Editing a minibinder against a halobacterial ester cyclase

The target is an ester cyclase from Halobacteria.

Target sequence: MAQATSDIEQCVKEWIDIWNNGAYERLPDVLDESATVYDPGAPGGVLEGRDEFEVHLQELRTGFPDFTIEIGEMLSEDGVVMTEWTATATHDGQFNDIPATNRKIELQGMSKTVVRDGQIVEDQVCHDFYAFLEQLGLTDE

Starting binder sequence: MKRYFPINPDFLDDQFEFLERLAEKNPDRAKTYDKLYDRLEKLVGPQVENNPEDREQYSLLEEIMERARRRRRRRRKKR

Folding the sequences together gives this model.
Amino acid sequence: MAQATSDIEQCVKEWIDIWNNGAYERLPDVLDESATVYDPGAPGGVLEGRDEFEVHLQELRTGFPDFTIEIGEMLSEDGVVMTEWTATATHDGQFNDIPATNRKIELQGMSKTVVRDGQIVEDQVCHDFYAFLEQLGLTDE
Amino acid sequence: MKRYFPINPDFLDDQFEFLERLAEKNPDRAKTYDKLYDRLEKLVGPQVENNPEDREQYSLLEEIMERARRRRRRRRKKR
Repeated sequence: MAQATSDIEQCVKEWIDIWNNGAYERLPDVLDESATVYDPGAPGGVLEGRDEFEVHLQELRTGFPDFTIEIGEMLSEDGVVMTEWTATATHDGQFNDIPATNRKIELQGMSKTVVRDGQIVEDQVCHDFYAFLEQLGLTDE
Repeated sequence: MKRYFPINPDFLDDQFEFLERLAEKNPDRAKTYDKLYDRLEKLVGPQVENNPEDREQYSLLEEIMERARRRRRRRRKKR
């Protein structure tokens, strides 16, 4: 029995699978070379292009080897996908200049992803980055 | 000492606006829209509570939330 999904929702599911598995070799299939990814967890909050994203994901998975995004609700229209998600991870490696804390995180978020010609051209990631830092014990005010 | 990275208000506003357009076009999926709307609202609260000294950001986030609530009320009245 064949399963059918919309092409744009499937593209975003493959995008999230790349995050979950560190499948960098699949990026050209899913992410436009000049795509912009807005992520509060990224240096400066934005990643311009496939190469910058790959570096960010490498650092993320070095610090959090078990980083996993679970998709909740997903809706789409006109080449745009909204995805409700939960991310879990354990800080078991160096992340940027921060040595492993061995703390666990659980973050809830929402992303708006623009798909054009079968590839992501823009991803707006919204999550509570302060909660991320707090869970790691890095808010020292 | 690390400074908080707040949610970008422009992205939040854009996401609320897109959700409202989806709700107008797909009224038979109201429960799904309500869950997504509620998730997005929950992302705002901690940002406001945890950055009280950034009054400009705080005010922008509150304005965005009020605008989103007004759009949601107007859509429900049309029904």

Every structure and binding outcome here is a prediction from a modeled complex, not a measurement.

1. Is the binder variant D14->N/L22->F/R39->Y better, worse or the same as the incumbent, our starting design? Prediction: about the same, so the incumbent stays. In the binder's first helix, N14 gives up a salt bridge to target K112 and a hydrogen bond to Q124, while F22 keeps target L75 but leaves E77. In the second helix, Y39 cannot form arginine's salt bridge with target E84, but still packs there. These salt bridges may be dispensable, or the edits may offset each other.

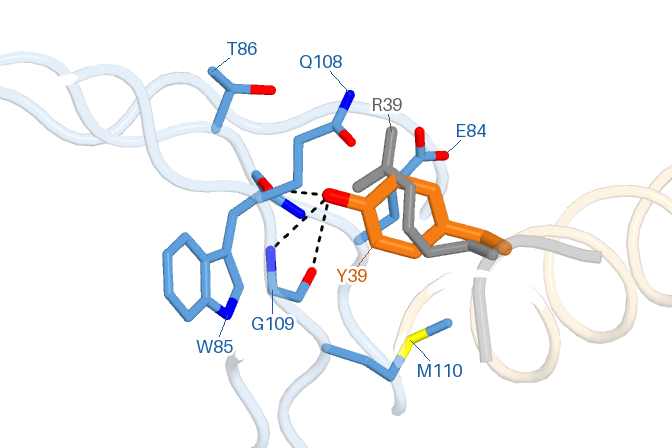
R39->Y near target E84, Q108, G109 and M110, with the old side chain gray, the new one orange and target residues blue. Throughout, dashed lines are the polar contacts of just the one model drawn; the discussion ignores those that don't recur across predictions.

2. Imagine a binder that differs from the incumbent only by M1->R. How would its affinity compare? Prediction: roughly unchanged, and the edit is dropped. The methionine at the binder's tip only grazes target D140, and arginine finds no lasting partner.

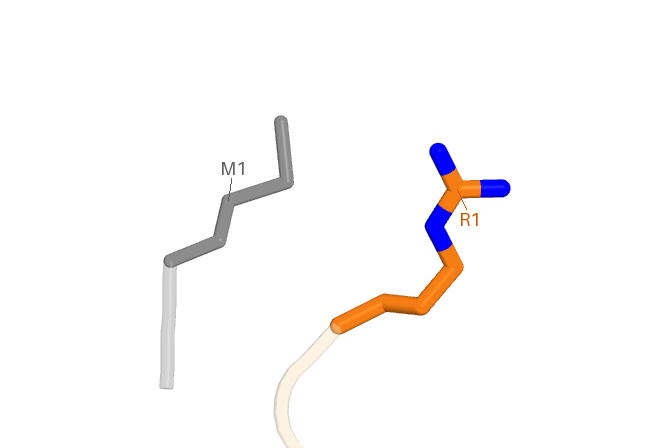
M1->R, with the old binder laid onto the new pose and no target residue close enough to draw.

3. What does F11->N/L19->M/T32->Y do to the strength of the complex? Prediction: nothing notable, so none is kept. In the first helix, N11 still meets target Y38 and Q124, and M19 still rests on target M82. In the second, Y32 stays against target L75 and adds a hydrogen bond to E73, but binder L22 and R29 lose touch with L75. Gains and losses may cancel.

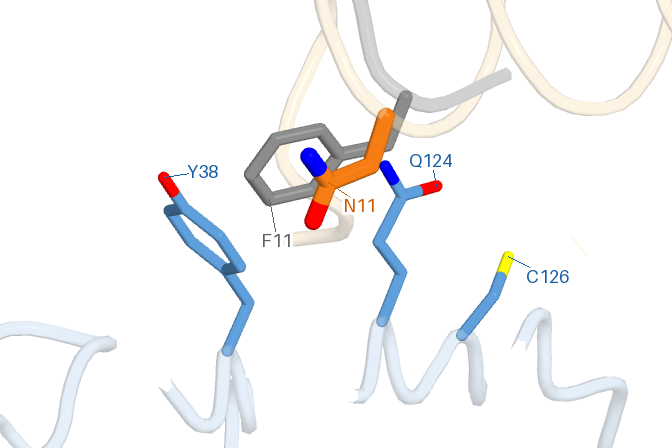
F11->N near target Y38, Q124 and C126.

4. Does L22->I/R39->S/L43->V bind better than the incumbent, worse or the same? Prediction: the same, and the incumbent stands. Binder I22 touches target E77 but no longer L75. The short S39 keeps only packing on target E84, and V43, further along the second helix, reaches target G109 but not C126 or H127. The thinner contacts do not explain why the design holds up.

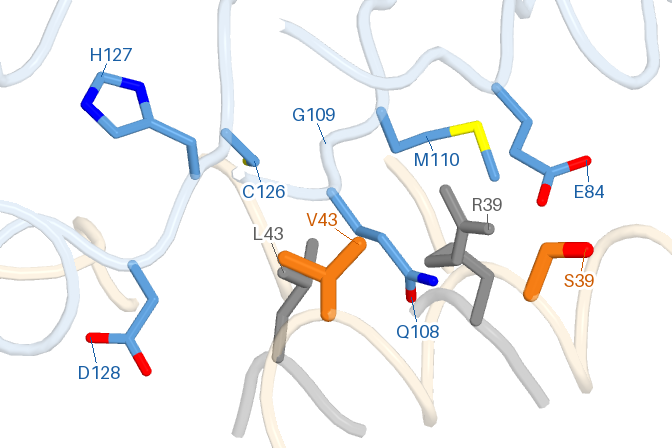
R39->S/L43->V near target E84, G109, M110, C126 and H127.

5. Suppose the only edit is L12->Y. How would affinity compare? Prediction: higher, and this becomes the incumbent. Leucine at this first-helix position has no steady contact, whereas tyrosine packs against C126 on a target strand. The longer aromatic side chain probably covers surface that leucine cannot reach, outweighing a lost hydrogen bond between binder Q47 and target D128.

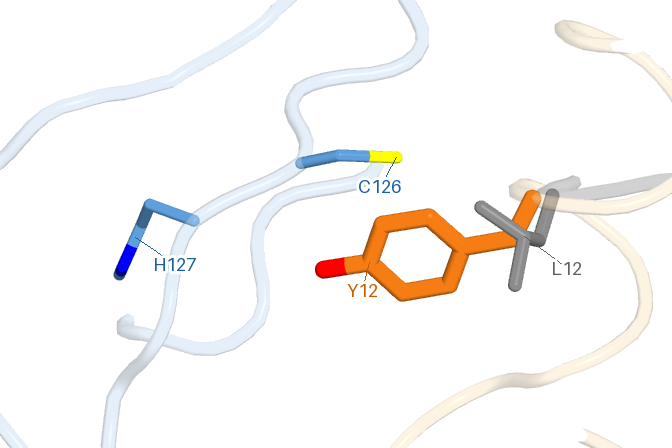
L12->Y near target C126 and H127.

6. What does F11->L do to the complex? Prediction: it strengthens it, and the edit is carried forward. Leucine keeps phenylalanine's contacts with target Y38 and Q124 and also reaches C126. A smaller, branched side chain may fit better beside the binder's new Y12. Asparagine brought no gain here in step 3, though with other edits and before Y12 arrived.

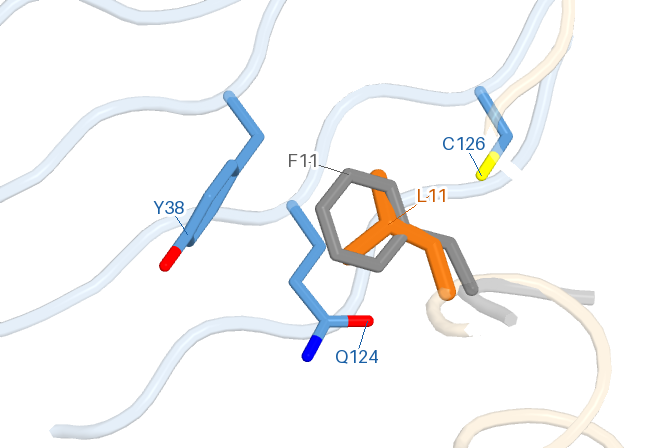
F11->L near target Y38, Q124 and C126.

7. Is the R39->P variant better, worse or the same? Prediction: about the same, so the binder keeps R39. Proline still touches target E84 and M110, but loses the E84 salt bridge and the hydrogen bonds to the target backbone at W85 and G109. It also tends to disturb helices. New packing by binder L36 on target M82 may compensate, but steps 1 and 4 also suggest that arginine is optional.

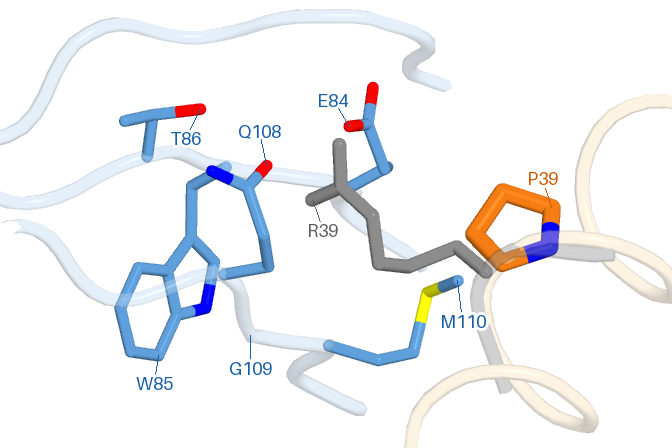
R39->P near target E84, W85, G109 and M110.

8. Picture the incumbent with Q15->H/Y33->A/N50->R. How would its affinity compare? Prediction: higher, making this the new incumbent. In the first helix, Q15 packs on target M82 and K112 and hydrogen-bonds to Q124. H15 spreads onto target M110 and S111 as well, and bonds to the K112 backbone instead. In the second helix, neither Y33 nor N50 has a steady partner in the previous design. A33 just brushes target L75, while R50 forms a salt bridge with target D128 and lies against Y130. Binder R29 also gains bonds to target S76 and E77. H15 and R50 are plausible contributors, but this step cannot divide the credit.

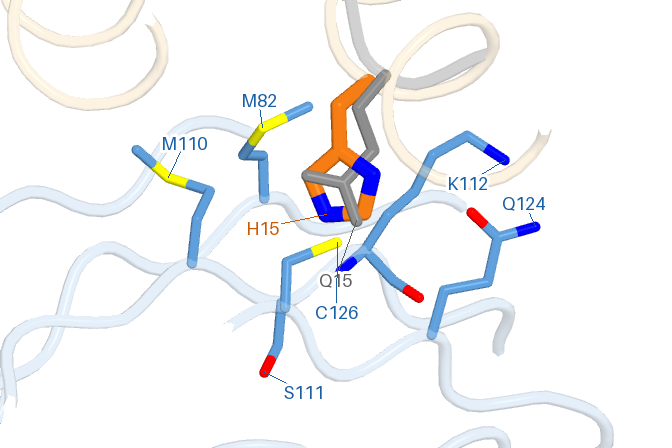
Q15->H near target M82, M110, S111, K112 and Q124.

9. How does L40->K affect the strength of the complex? Prediction: it weakens it greatly, and L40 stays. Both side chains reach from the second helix to target M110, but lysine brings a charge to a nonpolar contact, probably at the cost of shedding water. Binder H15 also loses its packing on M110 and its bond to the target's K112 backbone, so the disturbance seems to spread.

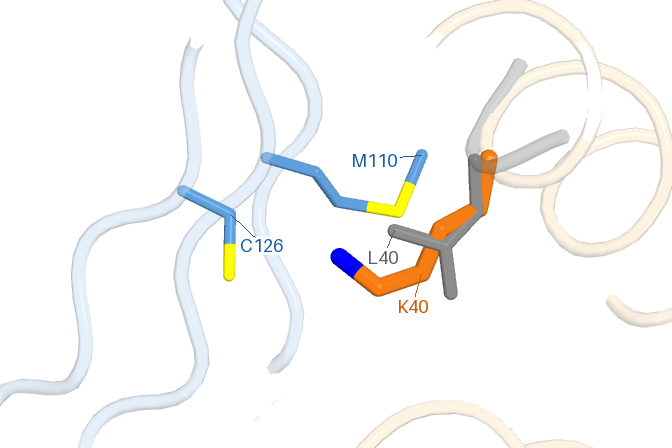
L40->K near target M110 and C126.

10. Is M1->S better than the incumbent, worse or the same? Prediction: the same, so it is not adopted. The binder's M1 has no steady contact, while S1 makes a backbone hydrogen bond to target E141. A bond between two chain ends, both probably mobile, may be worth little.

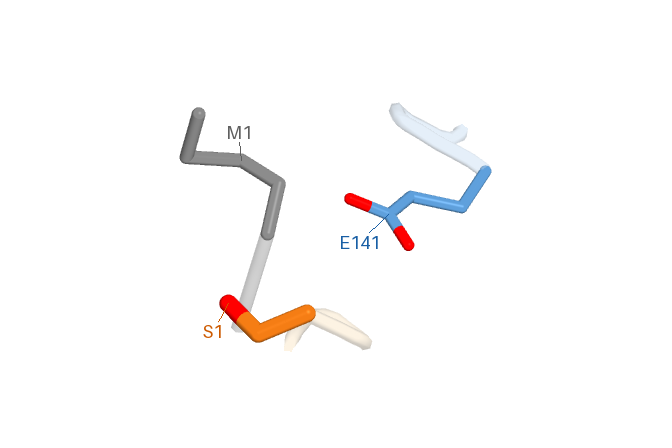
M1->S near target E141.

11. Consider a binder carrying K2->A/L22->I/R55->P. How would its affinity compare? Prediction: lower, and the incumbent remains. Binder positions 2 and 55 lie in loops and have no steady target contact before or after. I22 keeps target L75 and adds E77, so the contacts do not explain the decline. Proline might alter the binder's shape, or losing positive charges might matter against this acidic target, but neither idea is tested alone.

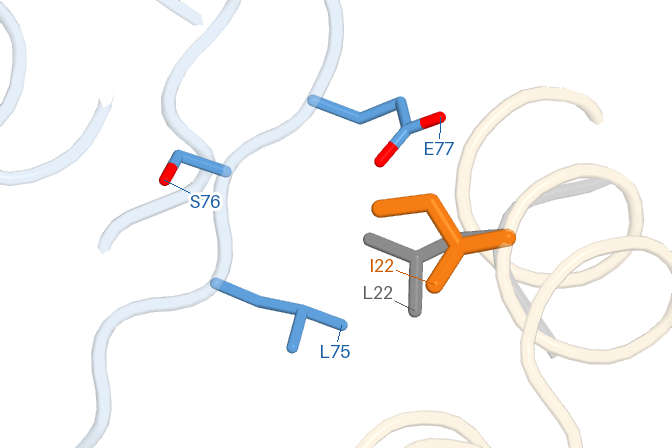
L22->I near target L75, S76 and E77.

12. What does L43->F do to the complex? Prediction: it weakens it, so the binder retains leucine. L43 rests against target G109, C126 and H127. Phenylalanine keeps G109 but exchanges C126 and H127 for Q108 and M110, and binder F5 loses target Y130. Since the smaller valine is tolerated within step 4, the likely problem is the ring's bulk rather than the lost contacts alone.

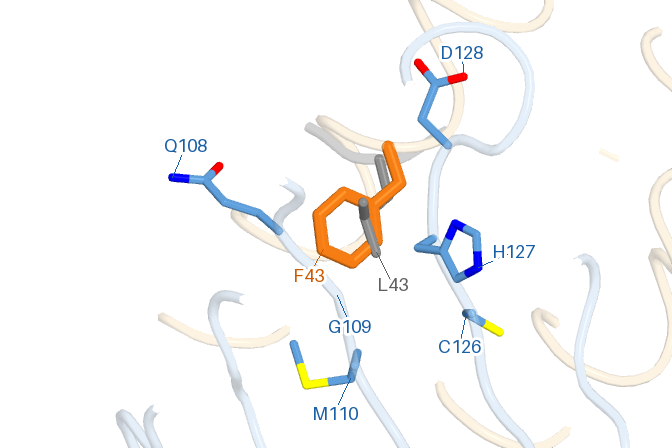
L43->F near target Q108, G109, M110, C126 and H127.

13. Does T32->M make the binder better, worse or the same? Prediction: about the same, and T32 stays. Methionine keeps threonine's packing on target L75 and extends to E73, while binder F5 slips off target Y130. As with tyrosine in step 3, extra reach here seems to buy little.

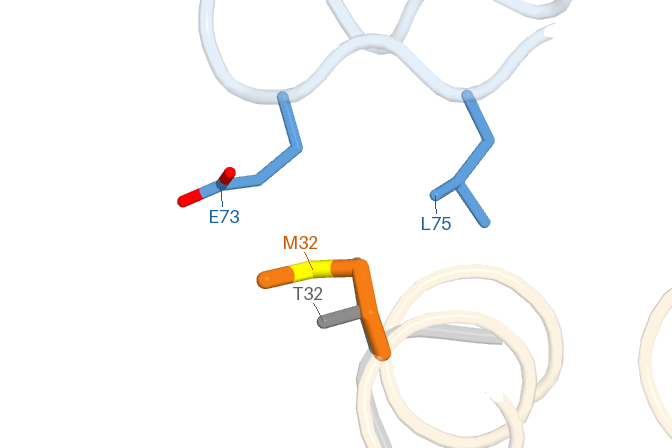
T32->M near target E73 and L75.

14. Imagine changing only Y12->R. How would affinity compare with the incumbent's? Prediction: far lower, so Y12 is kept. Arginine loses tyrosine's packing on target C126 and finds no replacement. Binder H15 also leaves target M110, and binder D14 loses its bond to target Q124. Together with step 5, this suggests that the site rewards an uncharged ring, and that a flexible, charged side chain unsettles its neighbors.

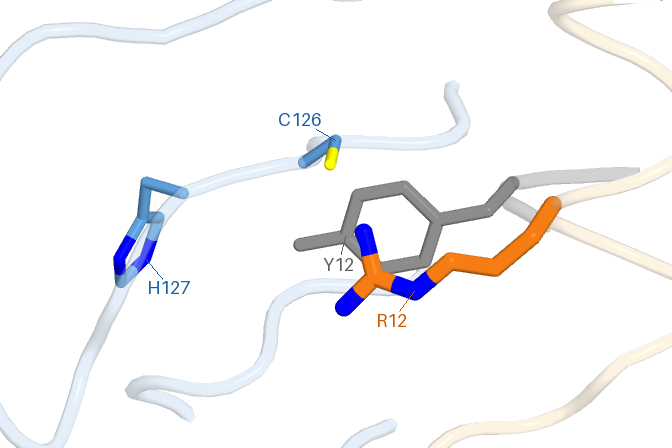
Y12->R near target C126 and H127.

15. What does H15->F do to the strength of the complex? Prediction: it weakens it, and the binder keeps H15. Phenylalanine covers the same target residues and adds C126, but its ring cannot hydrogen-bond to the K112 backbone. Binder D14 also loses its bond to target Q124. Both glutamine and histidine bond to the target backbone from here, so extra packing apparently cannot replace that polar link.

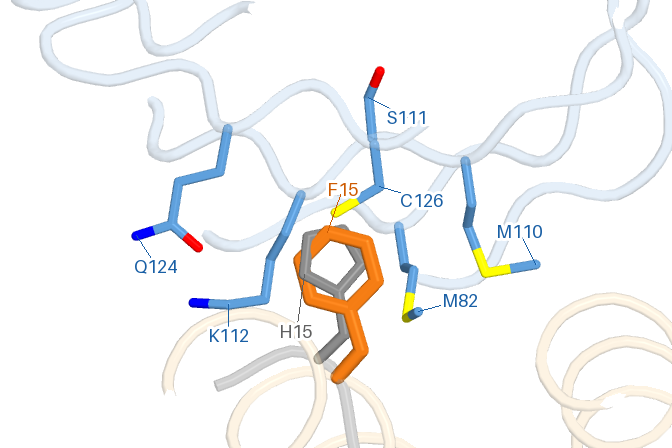
H15->F near target M82, M110, K112, Q124 and C126.

16. Is the F5->Y variant better, worse or the same? Prediction: the same, leaving the incumbent in place. From the binder's opening loop, either ring packs against Y130 and L133 on a target helix. The added hydroxyl gains no hydrogen bond, which may be why it makes no difference.

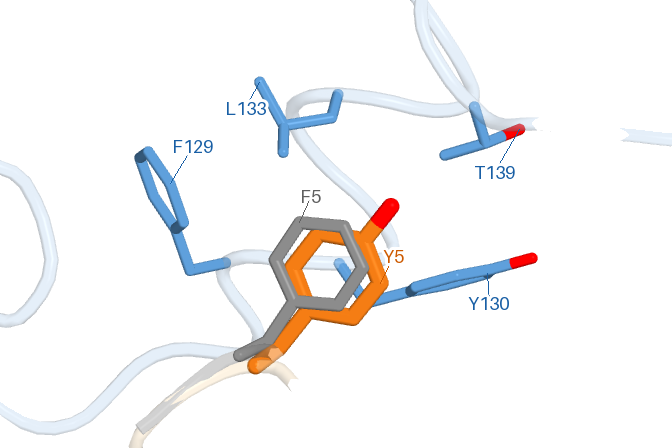
F5->Y near target F129, Y130 and L133.

The best design overall is the incumbent from step 8, which carries F11->L/L12->Y/Q15->H/Y33->A/N50->R. It is predicted to bind far better than the starting design, and its interface is modeled with confidence.

Final binder sequence: MKRYFPINPDLYDDHFEFLERLAEKNPDRAKTADKLYDRLEKLVGPQVERNPEDREQYSLLEEIMERARRRRRRRRKKR

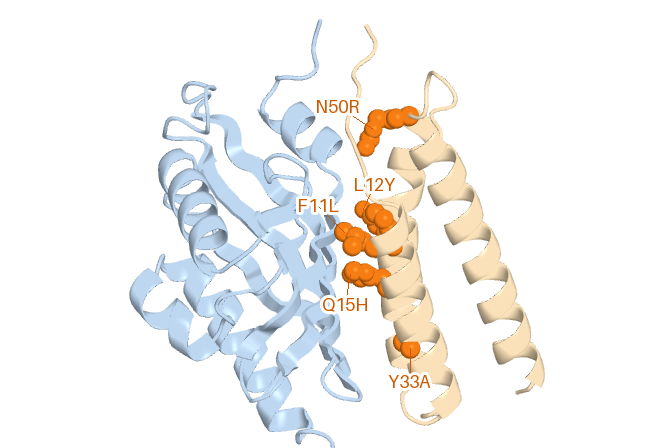
The whole final complex, with the target pale blue, the binder pale orange and side chains that differ from the start as orange spheres.

What does this target want from a binder? The predictions favor two helices laid across its strands, with close, uncharged packing around target M110 and C126. On the binder, that means leucine at 11, tyrosine at 12, leucine at 40 and a modest aliphatic side chain at 43. Binder position 15 is best served by a side chain that both packs and hydrogen-bonds to the target backbone, as histidine does.

Around that center, binder F18, L19, L22 and L36 cover the patch containing target L75 and M82, and an aromatic ring at binder position 5 meets target Y130 and L133. Binder K25, R29 and R50 pair with the target's acidic E77, D78 and D128, although their separate contributions are untested. Binder positions 1, 32 and 39 appear tolerant.

The predictions argue most strongly against positive charge at binder positions 12 and 40. They also disfavor phenylalanine at 43, where it seems too bulky, and at 15, where it cannot make the hydrogen bond.